User: The target is a bacterial protein of the dopa 4,5-dioxygenase family.
Target sequence: MTIENYHAHIYYDDANRHIAEALREEIEQRFVMRMGRWREKPVGPHPQAMFQVAFENDVFARIVPWLLINRRGLDILIHPNTGSSLGDHTDHAIWLGNKLRLRLDELDNAS
Starting antibody Fv: VH: EVQLVQSGAEVKKPGASVKVSCKASGYTFTKYNIHWVRQAPGQGLEWIGGIFPSDGYTKYRQKFQGRVTMTADTSTSTVYMELSSLRSEDTAVYYCARIEMLSGGRKNQKGRNVWGQGTLVTVSS VL: DVQVTQSPSSLSASVGDRVTITCRSSQSLYMEDFPDELSWYLHKPGKAPQLLIYEADNRFSGVPDRFSGSGSGTDFTLTISSLQPEDFATYYCMQLHSLPFTFGQGTKVEIK

Backbone model:
Amino acid sequence: MTIENYHAHIYYDDANRHIAEALREEIEQRFVMRMGRWREKPVGPHPQAMFQVAFENDVFARIVPWLLINRRGLDILIHPNTGSSLGDHTDHAIWLGNKLRLRLDELDNAS
Amino acid sequence: EVQLVQSGAEVKKPGASVKVSCKASGYTFTKYNIHWVRQAPGQGLEWIGGIFPSDGYTKYRQKFQGRVTMTADTSTSTVYMELSSLRSEDTAVYYCARIEMLSGGRKNQKGRNVWGQGTLVTVSS
Amino acid sequence: DVQVTQSPSSLSASVGDRVTITCRSSQSLYMEDFPDELSWYLHKPGKAPQLLIYEADNRFSGVPDRFSGSGSGTDFTLTISSLQPEDFATYYCMQLHSLPFTFGQGTKVEIK
Repeated sequence: MTIENYHAHIYYDDANRHIAEALREEIEQRFVMRMGRWREKPVGPHPQAMFQVAFENDVFARIVPWLLINRRGLDILIHPNTGSSLGDHTDHAIWLGNKLRLRLDELDNAS
Repeated sequence: EVQLVQSGAEVKKPGASVKVSCKASGYTFTKYNIHWVRQAPGQGLEWIGGIFPSDGYTKYRQKFQGRVTMTADTSTSTVYMELSSLRSEDTAVYYCARIEMLSGGRKNQKGRNVWGQGTLVTVSS
Repeated sequence: DVQVTQSPSSLSASVGDRVTITCRSSQSLYMEDFPDELSWYLHKPGKAPQLLIYEADNRFSGVPDRFSGSGSGTDFTLTISSLQPEDFATYYCMQLHSLPFTFGQGTKVEIK
């Protein structure tokens, strides 16, 4: 099993979207990564609004500790991408803050 | 206004080292990556590597690994790129640049992509 | 490493012409839910490169409307709808999809 890269999903709601905006800007300033679009409504397995960040394996040791300290109370899912979407969102997942209830049946909808 | 001002042209012999400086102004130096890119005569642009000044984290293109060192001096808001074991193929204009990963929908993007004026390094016998 | 290759290597055109430059990536730059990280730069001798287009089709601040970008995945295009005298330059695509960042070999645009 090989980790190709990681995603971090930063969850927010209407009350704290401004915090998510500030955090997103700092991530863009500090790290070389791919910034995803804002998702204002639940999509796929994600139960609430979020944005996501994709980052390479050599960024992990920098971005993850930084998020831990600087998340400002937002809940964050960090997972690898290994080709096993269910495993990556469950057994391989890291949660910062509260663990949210993912809609796991939405992960493998192609069949 | 975000500005990157580089040190002047250098002439070096093969086997020597060169250290190019890049002084930043108009922004919080420690919060943004600085990248280095070069262009050899008659050639295209080539990314060399980058540094995050706050913690000194660096990433180098593999062909330069072992010959390039990037450092930052936060007291002077200056980044340095040192290239050792110079060869004639290293003759190029070297640029420092602030290249942010831009997100669509931002209105004010000035300062998020800013380049220094370039530094000519000539390596000749 | 991801390589990007431009076509043509050079071209000659007159003021007012529509110019099209292509960039092909050795790997798809597509990632679901993420914009394609492909940028276009203008570079004139003795000057620093200038960003024109980011995320494949977004015009950078202050860039004239005659510049546009398009494409996704492996194939990308820069279009200059009506070439101006100041557009005489070398153009580069750059992928920021993965490190190391890489540039195309360049397209020199010469005015007839």

Advisor: Every structure and effect described here comes from computational prediction, and none is measured.

User: Number each chain sequentially, with H: for heavy, L: for light and no prefix for the target. H:Met101 in CDR-H3 rests against Met33. Is binding weaker or stronger with H:M101L + L:S98T?

Advisor: Neither, as predicted. H:Leu101 still meets Met33, and L:Thr98 only grazes Glu56, as the serine does. H:Asn33 loses its hydrogen bond to the Arg30 backbone. The starting design remains the incumbent.

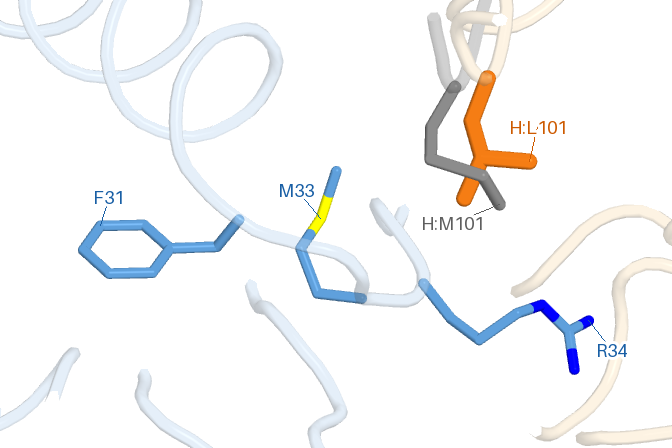
H:M101L beside Phe31, Met33 and Arg34, with the old side chain gray, the new one orange and target residues blue. Dashes in these pictures mark polar contacts in a single prediction; the text counts only contacts that most of the models share.

User: I only have budget for variants that improve binding. Does H:K31S qualify? This CDR-H1 lysine just brushes Gln29 and Arg30.

Advisor: It doesn't; predicted binding is flat. Serine is equally peripheral, which probably explains the tie, although the H:Arg112 salt bridge to Glu25 and the L:Met31 contact with Ala54 drop out.

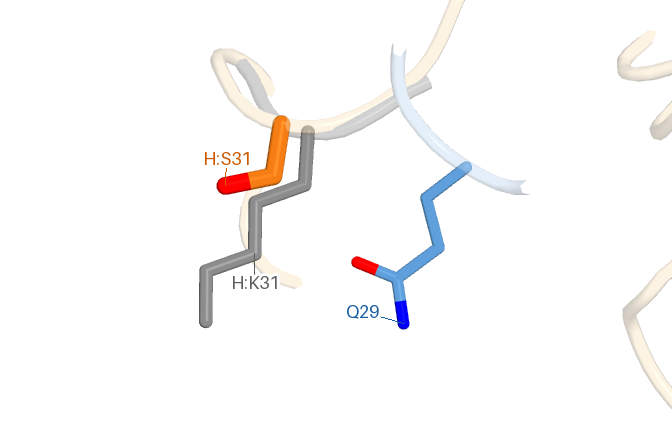
H:K31S next to Gln29.

User: L:Phe34 in CDR-L1 nestles among His7, Arg34, Met35, Gly36, Gln52, Val53 and Ala54. Is L:F34Y an upgrade over the incumbent?

Advisor: No, it's a large predicted downgrade, and the antibody can no longer be placed reliably on the target. Tyrosine adds only a hydroxyl, so the pocket may lack room or a partner for a polar group at the ring's tip.

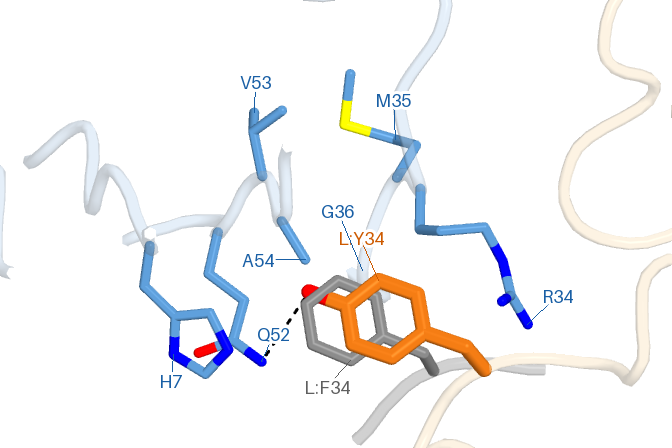
L:F34Y amid His7, Arg34 to Gly36 and Gln52 to Ala54.

User: H:Asp55 in CDR-H2 forms a salt bridge with Arg62. Weaker or stronger with H:D55S?

Advisor: Much weaker, by prediction, with no dependable binding arrangement. Neutral serine cannot replace the charge pairing, which suggests that this bridge is an anchor.

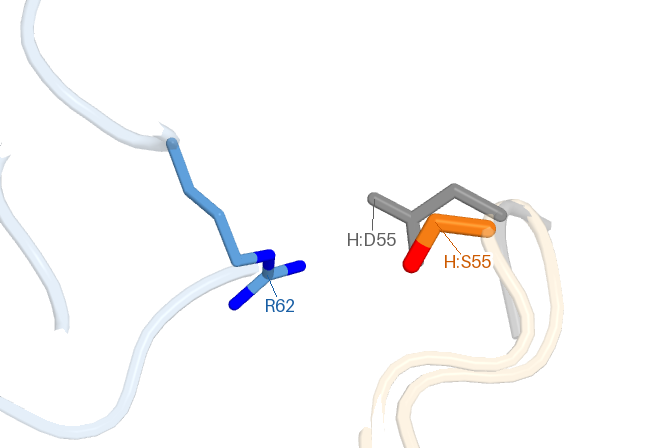
H:D55S near Arg62, overlaid on the incumbent's pose.

User: Does L:F34N, replacing the ring in the pocket by Met35 and Val53, earn a place in my budget?

Advisor: It doesn't; predicted binding falls sharply, and the docking becomes uncertain. Small, polar asparagine probably leaves empty much of the space that phenylalanine fills.

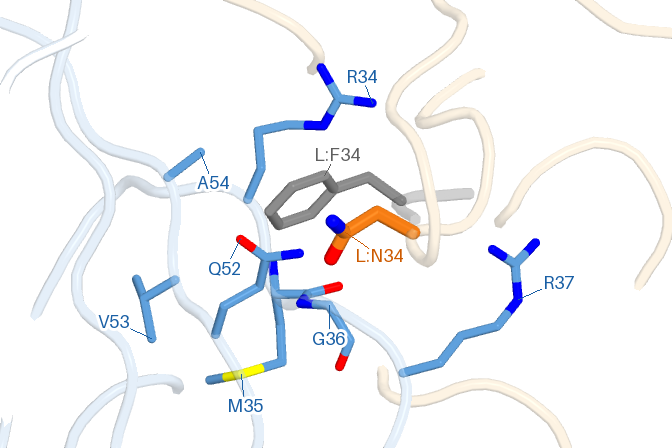
L:F34N superimposed on the incumbent's pose, with Arg34 to Arg37 and Gln52 to Ala54.

User: Is H:M101S an upgrade, given that the methionine lies against Met33?

Advisor: No, it's a sideways move in the predictions. H:Ser101 only skims Glu28, Met33 and Met35, and L:Met31 loses touch with Ala54. With both leucine and serine tolerated, bulk here seems to matter little.

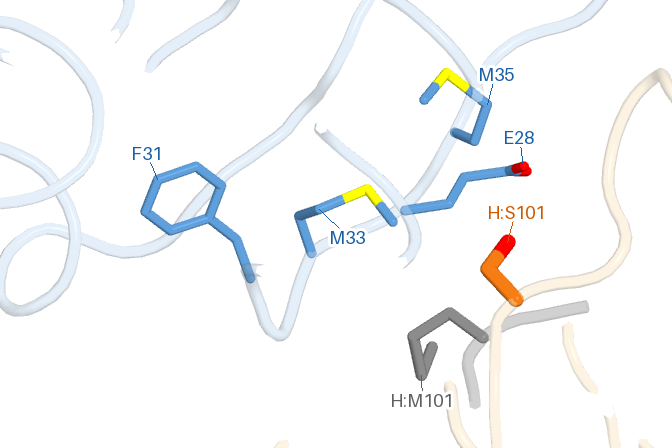
H:M101S with Glu28, Phe31, Met33 and Met35.

User: L:Asp33 in CDR-L1 makes a salt bridge with Arg39. Weaker or stronger with L:D33G?

Advisor: Stronger, as modelled, so this variant becomes the incumbent. The bridge gives way to a hydrogen bond between the backbones of L:Gly33 and Arg37. Glycine's flexibility may let the loop settle against the target. Elsewhere, H:Ser103 gains a hydrogen bond to Arg24, while H:Asn33 loses its bond to Arg30.

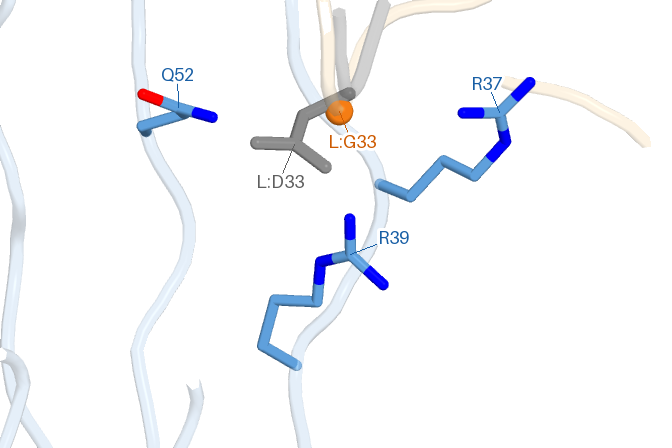
L:D33G near Arg37, Arg39 and Gln52.

User: L:Leu99 in CDR-L3 leans on Val32. Does L:L99T qualify for the budget?

Advisor: It qualifies; predicted binding goes up, and the substitution joins L:D33G in the incumbent. L:Thr99 hydrogen-bonds to Glu56 through both backbone and side chain. H:Lys59 also gains a salt bridge to Glu56, and H:Asn33 recovers its Arg30 bond, though H:Ser103 lets go of Arg24. A small hydroxyl side chain likely suits this acidic neighbor better than leucine does.

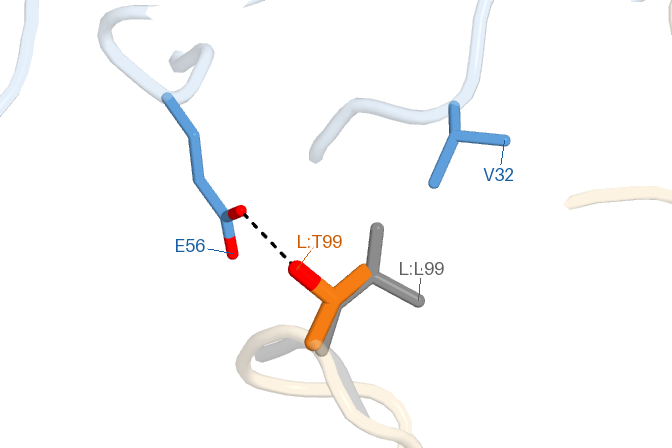
L:L99T with Val32 and Glu56.

User: Is L:F34W an upgrade on the phenylalanine lodged among His7, Met35, Val53 and their neighbors?

Advisor: No, it's a predicted downgrade. Tryptophan touches the same residues and adds hydrogen bonds to the Arg34 backbone and, through its own backbone, to Arg37. The L:Gly33 backbone also bonds to Gln52. These gains don't explain the loss; perhaps the larger ring strains the fit.

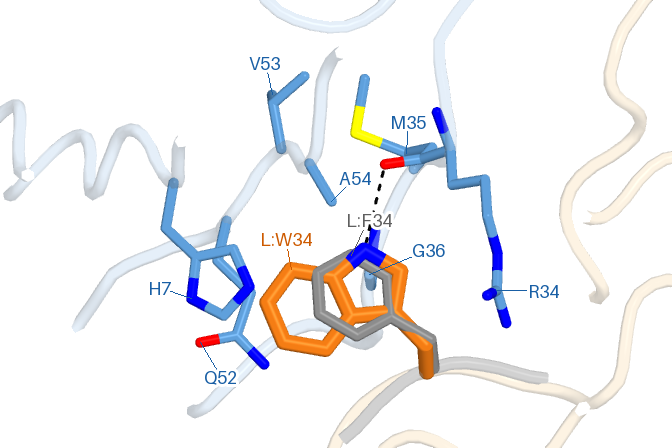
L:F34W among His7, Arg34 to Gly36 and Gln52 to Ala54.

User: L:Glu37 in CDR-L1 lies against Arg34. Weaker or stronger with L:E37Q?

Advisor: Neither, by prediction, so the incumbent stays. Glutamine keeps that contact, suggesting the charge is dispensable. L:Pro35 now touches Arg37, and H:Asn33 loses its Arg30 bond.

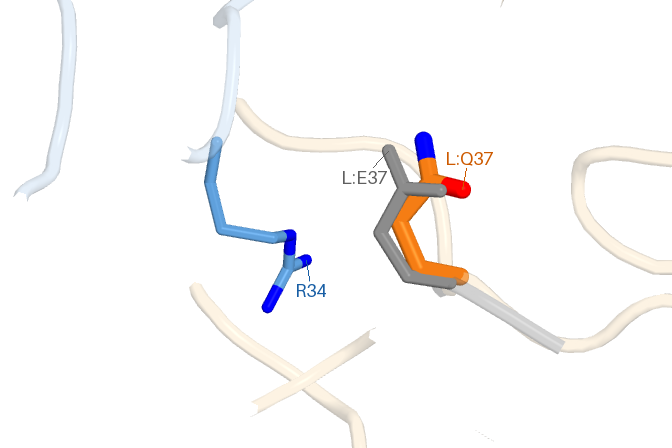
L:E37Q beside Arg34.

User: H:Tyr32 in CDR-H1 rests on Gln29 and hydrogen-bonds to it, while H:Ser54 in CDR-H2 has no lasting target contact. Does H:Y32H + H:S54G merit the expense?

Advisor: It does; computed binding rises, and both substitutions enter the incumbent. H:His32 stays against Gln29 without the hydrogen bond, and H:Gly54 finds no consistent partner. H:Arg112 gains a salt bridge to Glu28, while the L:Leu29 backbone loses a bond to Arg34. A smaller ring or a more flexible loop could help, but neither substitution is tested alone.

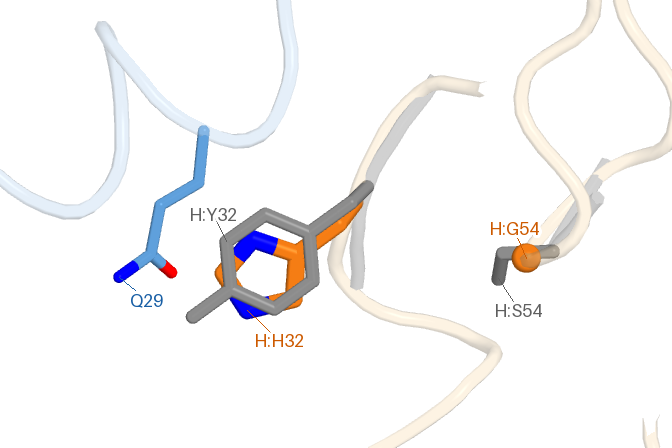
H:Y32H + H:S54G, shown with Gln29.

User: L:Met31 in CDR-L1 now contacts Arg34 and Ala54. Is L:M31E an upgrade?

Advisor: Yes, it's a predicted upgrade and the new incumbent. L:Glu31 forms a salt bridge with Arg34 and a hydrogen bond to His7, so a carboxylate probably complements this polar, basic patch better than methionine. Nearby, L:His97 bonds to Arg34 through its backbone instead of its side chain, and L:Pro35 loses its backbone bond to Arg34.

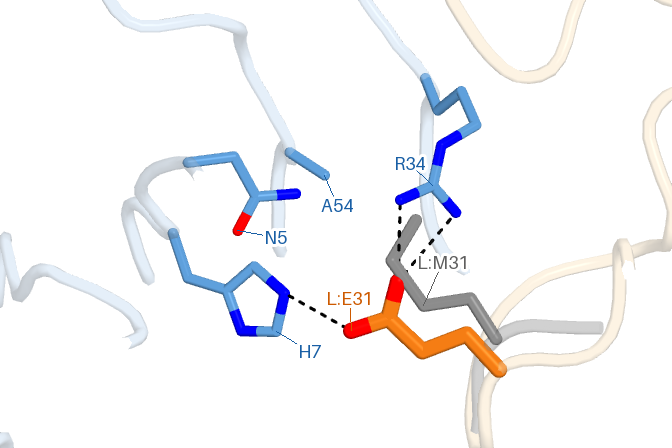
L:M31E with Asn5, His7, Arg34 and Ala54.

User: H:Ser103 in CDR-H3 hydrogen-bonds to Arg24 and Glu28 in this incumbent. Weaker or stronger with H:S103D?

Advisor: Neither, as computed, so serine stays. Aspartate makes a salt bridge with Arg24 but sits close to the negative Glu28. Attraction and repulsion plausibly cancel.

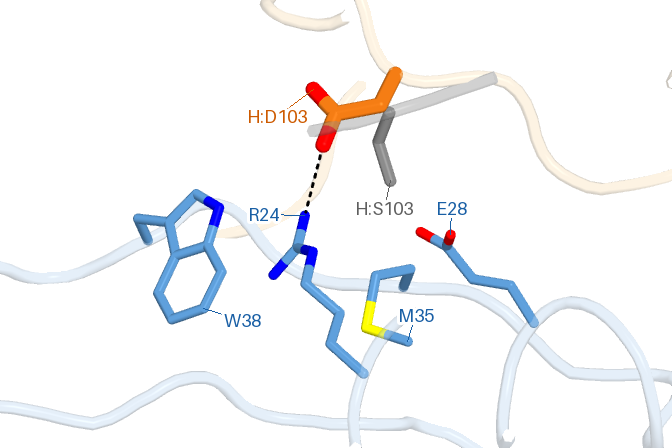
H:S103D among Arg24, Glu28, Met35 and Trp38.

User: L:Glu37 still rests on Arg34. With L:Glu31 now present, does L:E37Q qualify?

Advisor: It doesn't; predicted binding is flat again. Glutamine preserves the Arg34 contact and L:Pro35 picks up Arg37, so the charge appears unnecessary in this background too.

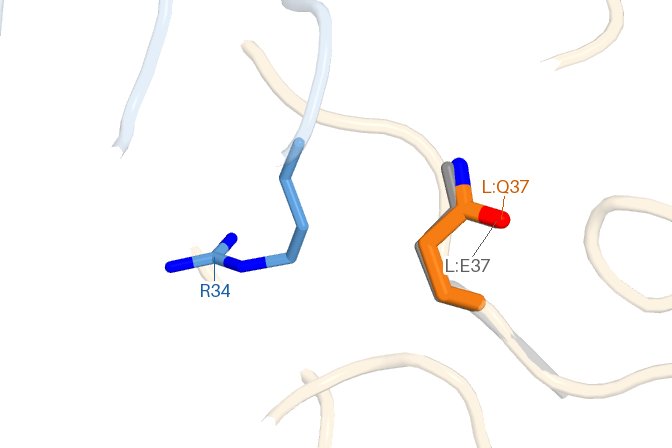
L:E37Q with Arg34.

User: H:Asn33 in CDR-H1 hydrogen-bonds to the backbone of Gln29 and Arg30. Is H:N33I an upgrade?

Advisor: No, it's modelled as a sideways move. H:Ile33 makes a backbone-to-backbone bond with Gln29 and presses against Arg30 and Phe31, while H:Ser103 reaches Met35. The added packing may offset the lost side-chain bonds.

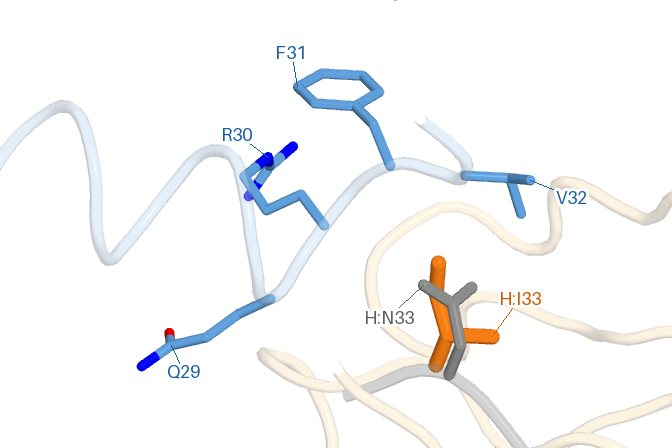
H:N33I alongside Gln29, Arg30, Phe31 and Val32.

User: Which design comes out best overall?

Advisor: The incumbent carrying H:Y32H + H:S54G + L:M31E + L:D33G + L:L99T. It is predicted to bind far better than the start, and its interface is modelled with confidence.
Final sequence: VH: EVQLVQSGAEVKKPGASVKVSCKASGYTFTKHNIHWVRQAPGQGLEWIGGIFPGDGYTKYRQKFQGRVTMTADTSTSTVYMELSSLRSEDTAVYYCARIEMLSGGRKNQKGRNVWGQGTLVTVSS VL: DVQVTQSPSSLSASVGDRVTITCRSSQSLYEEGFPDELSWYLHKPGKAPQLLIYEADNRFSGVPDRFSGSGSGTDFTLTISSLQPEDFATYYCMQLHSTPFTFGQGTKVEIK

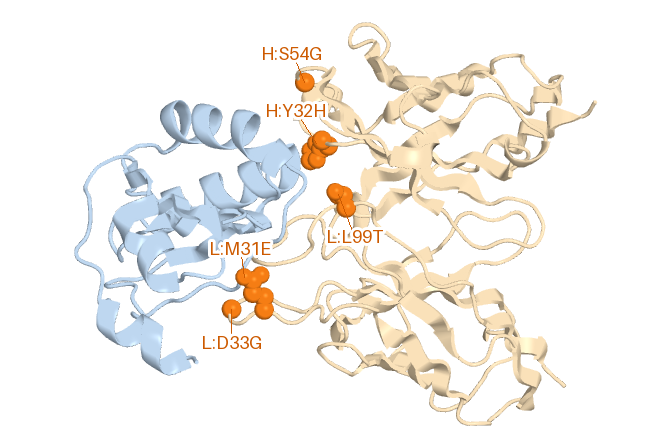
The whole final complex, with the target pale blue, the binder pale orange and side chains that differ from the start as orange spheres.

User: What does this target want from a binder?

Advisor: The predictions point to two anchors: L:Phe34, in the pocket formed by His7, Arg34 to Gly36 and Gln52 to Ala54, and the acidic H:Asp55 opposite Arg62. Around them, they favor a carboxylate at L:31 for Arg34 and His7, glycine at L:33 for backbone pairing with Arg37, and threonine at L:99 for Glu56. H:His32 and H:Gly54 are supported only as a pair. The final model also sets H:Lys59 against Glu56 and Asp58, and H:Arg106 and H:Arg112 against the acidic helix bearing Glu25 and Glu28, though no variant tests those basic residues.

The predictions argue against making L:34 more polar or larger, and against removing the charge at H:55. The substitutions tried at H:31, H:33, H:101, H:103, L:37 and L:98 make little computed difference. Extra contacts alone are a poor guide, especially when they come with a bulkier ring or put like charges side by side.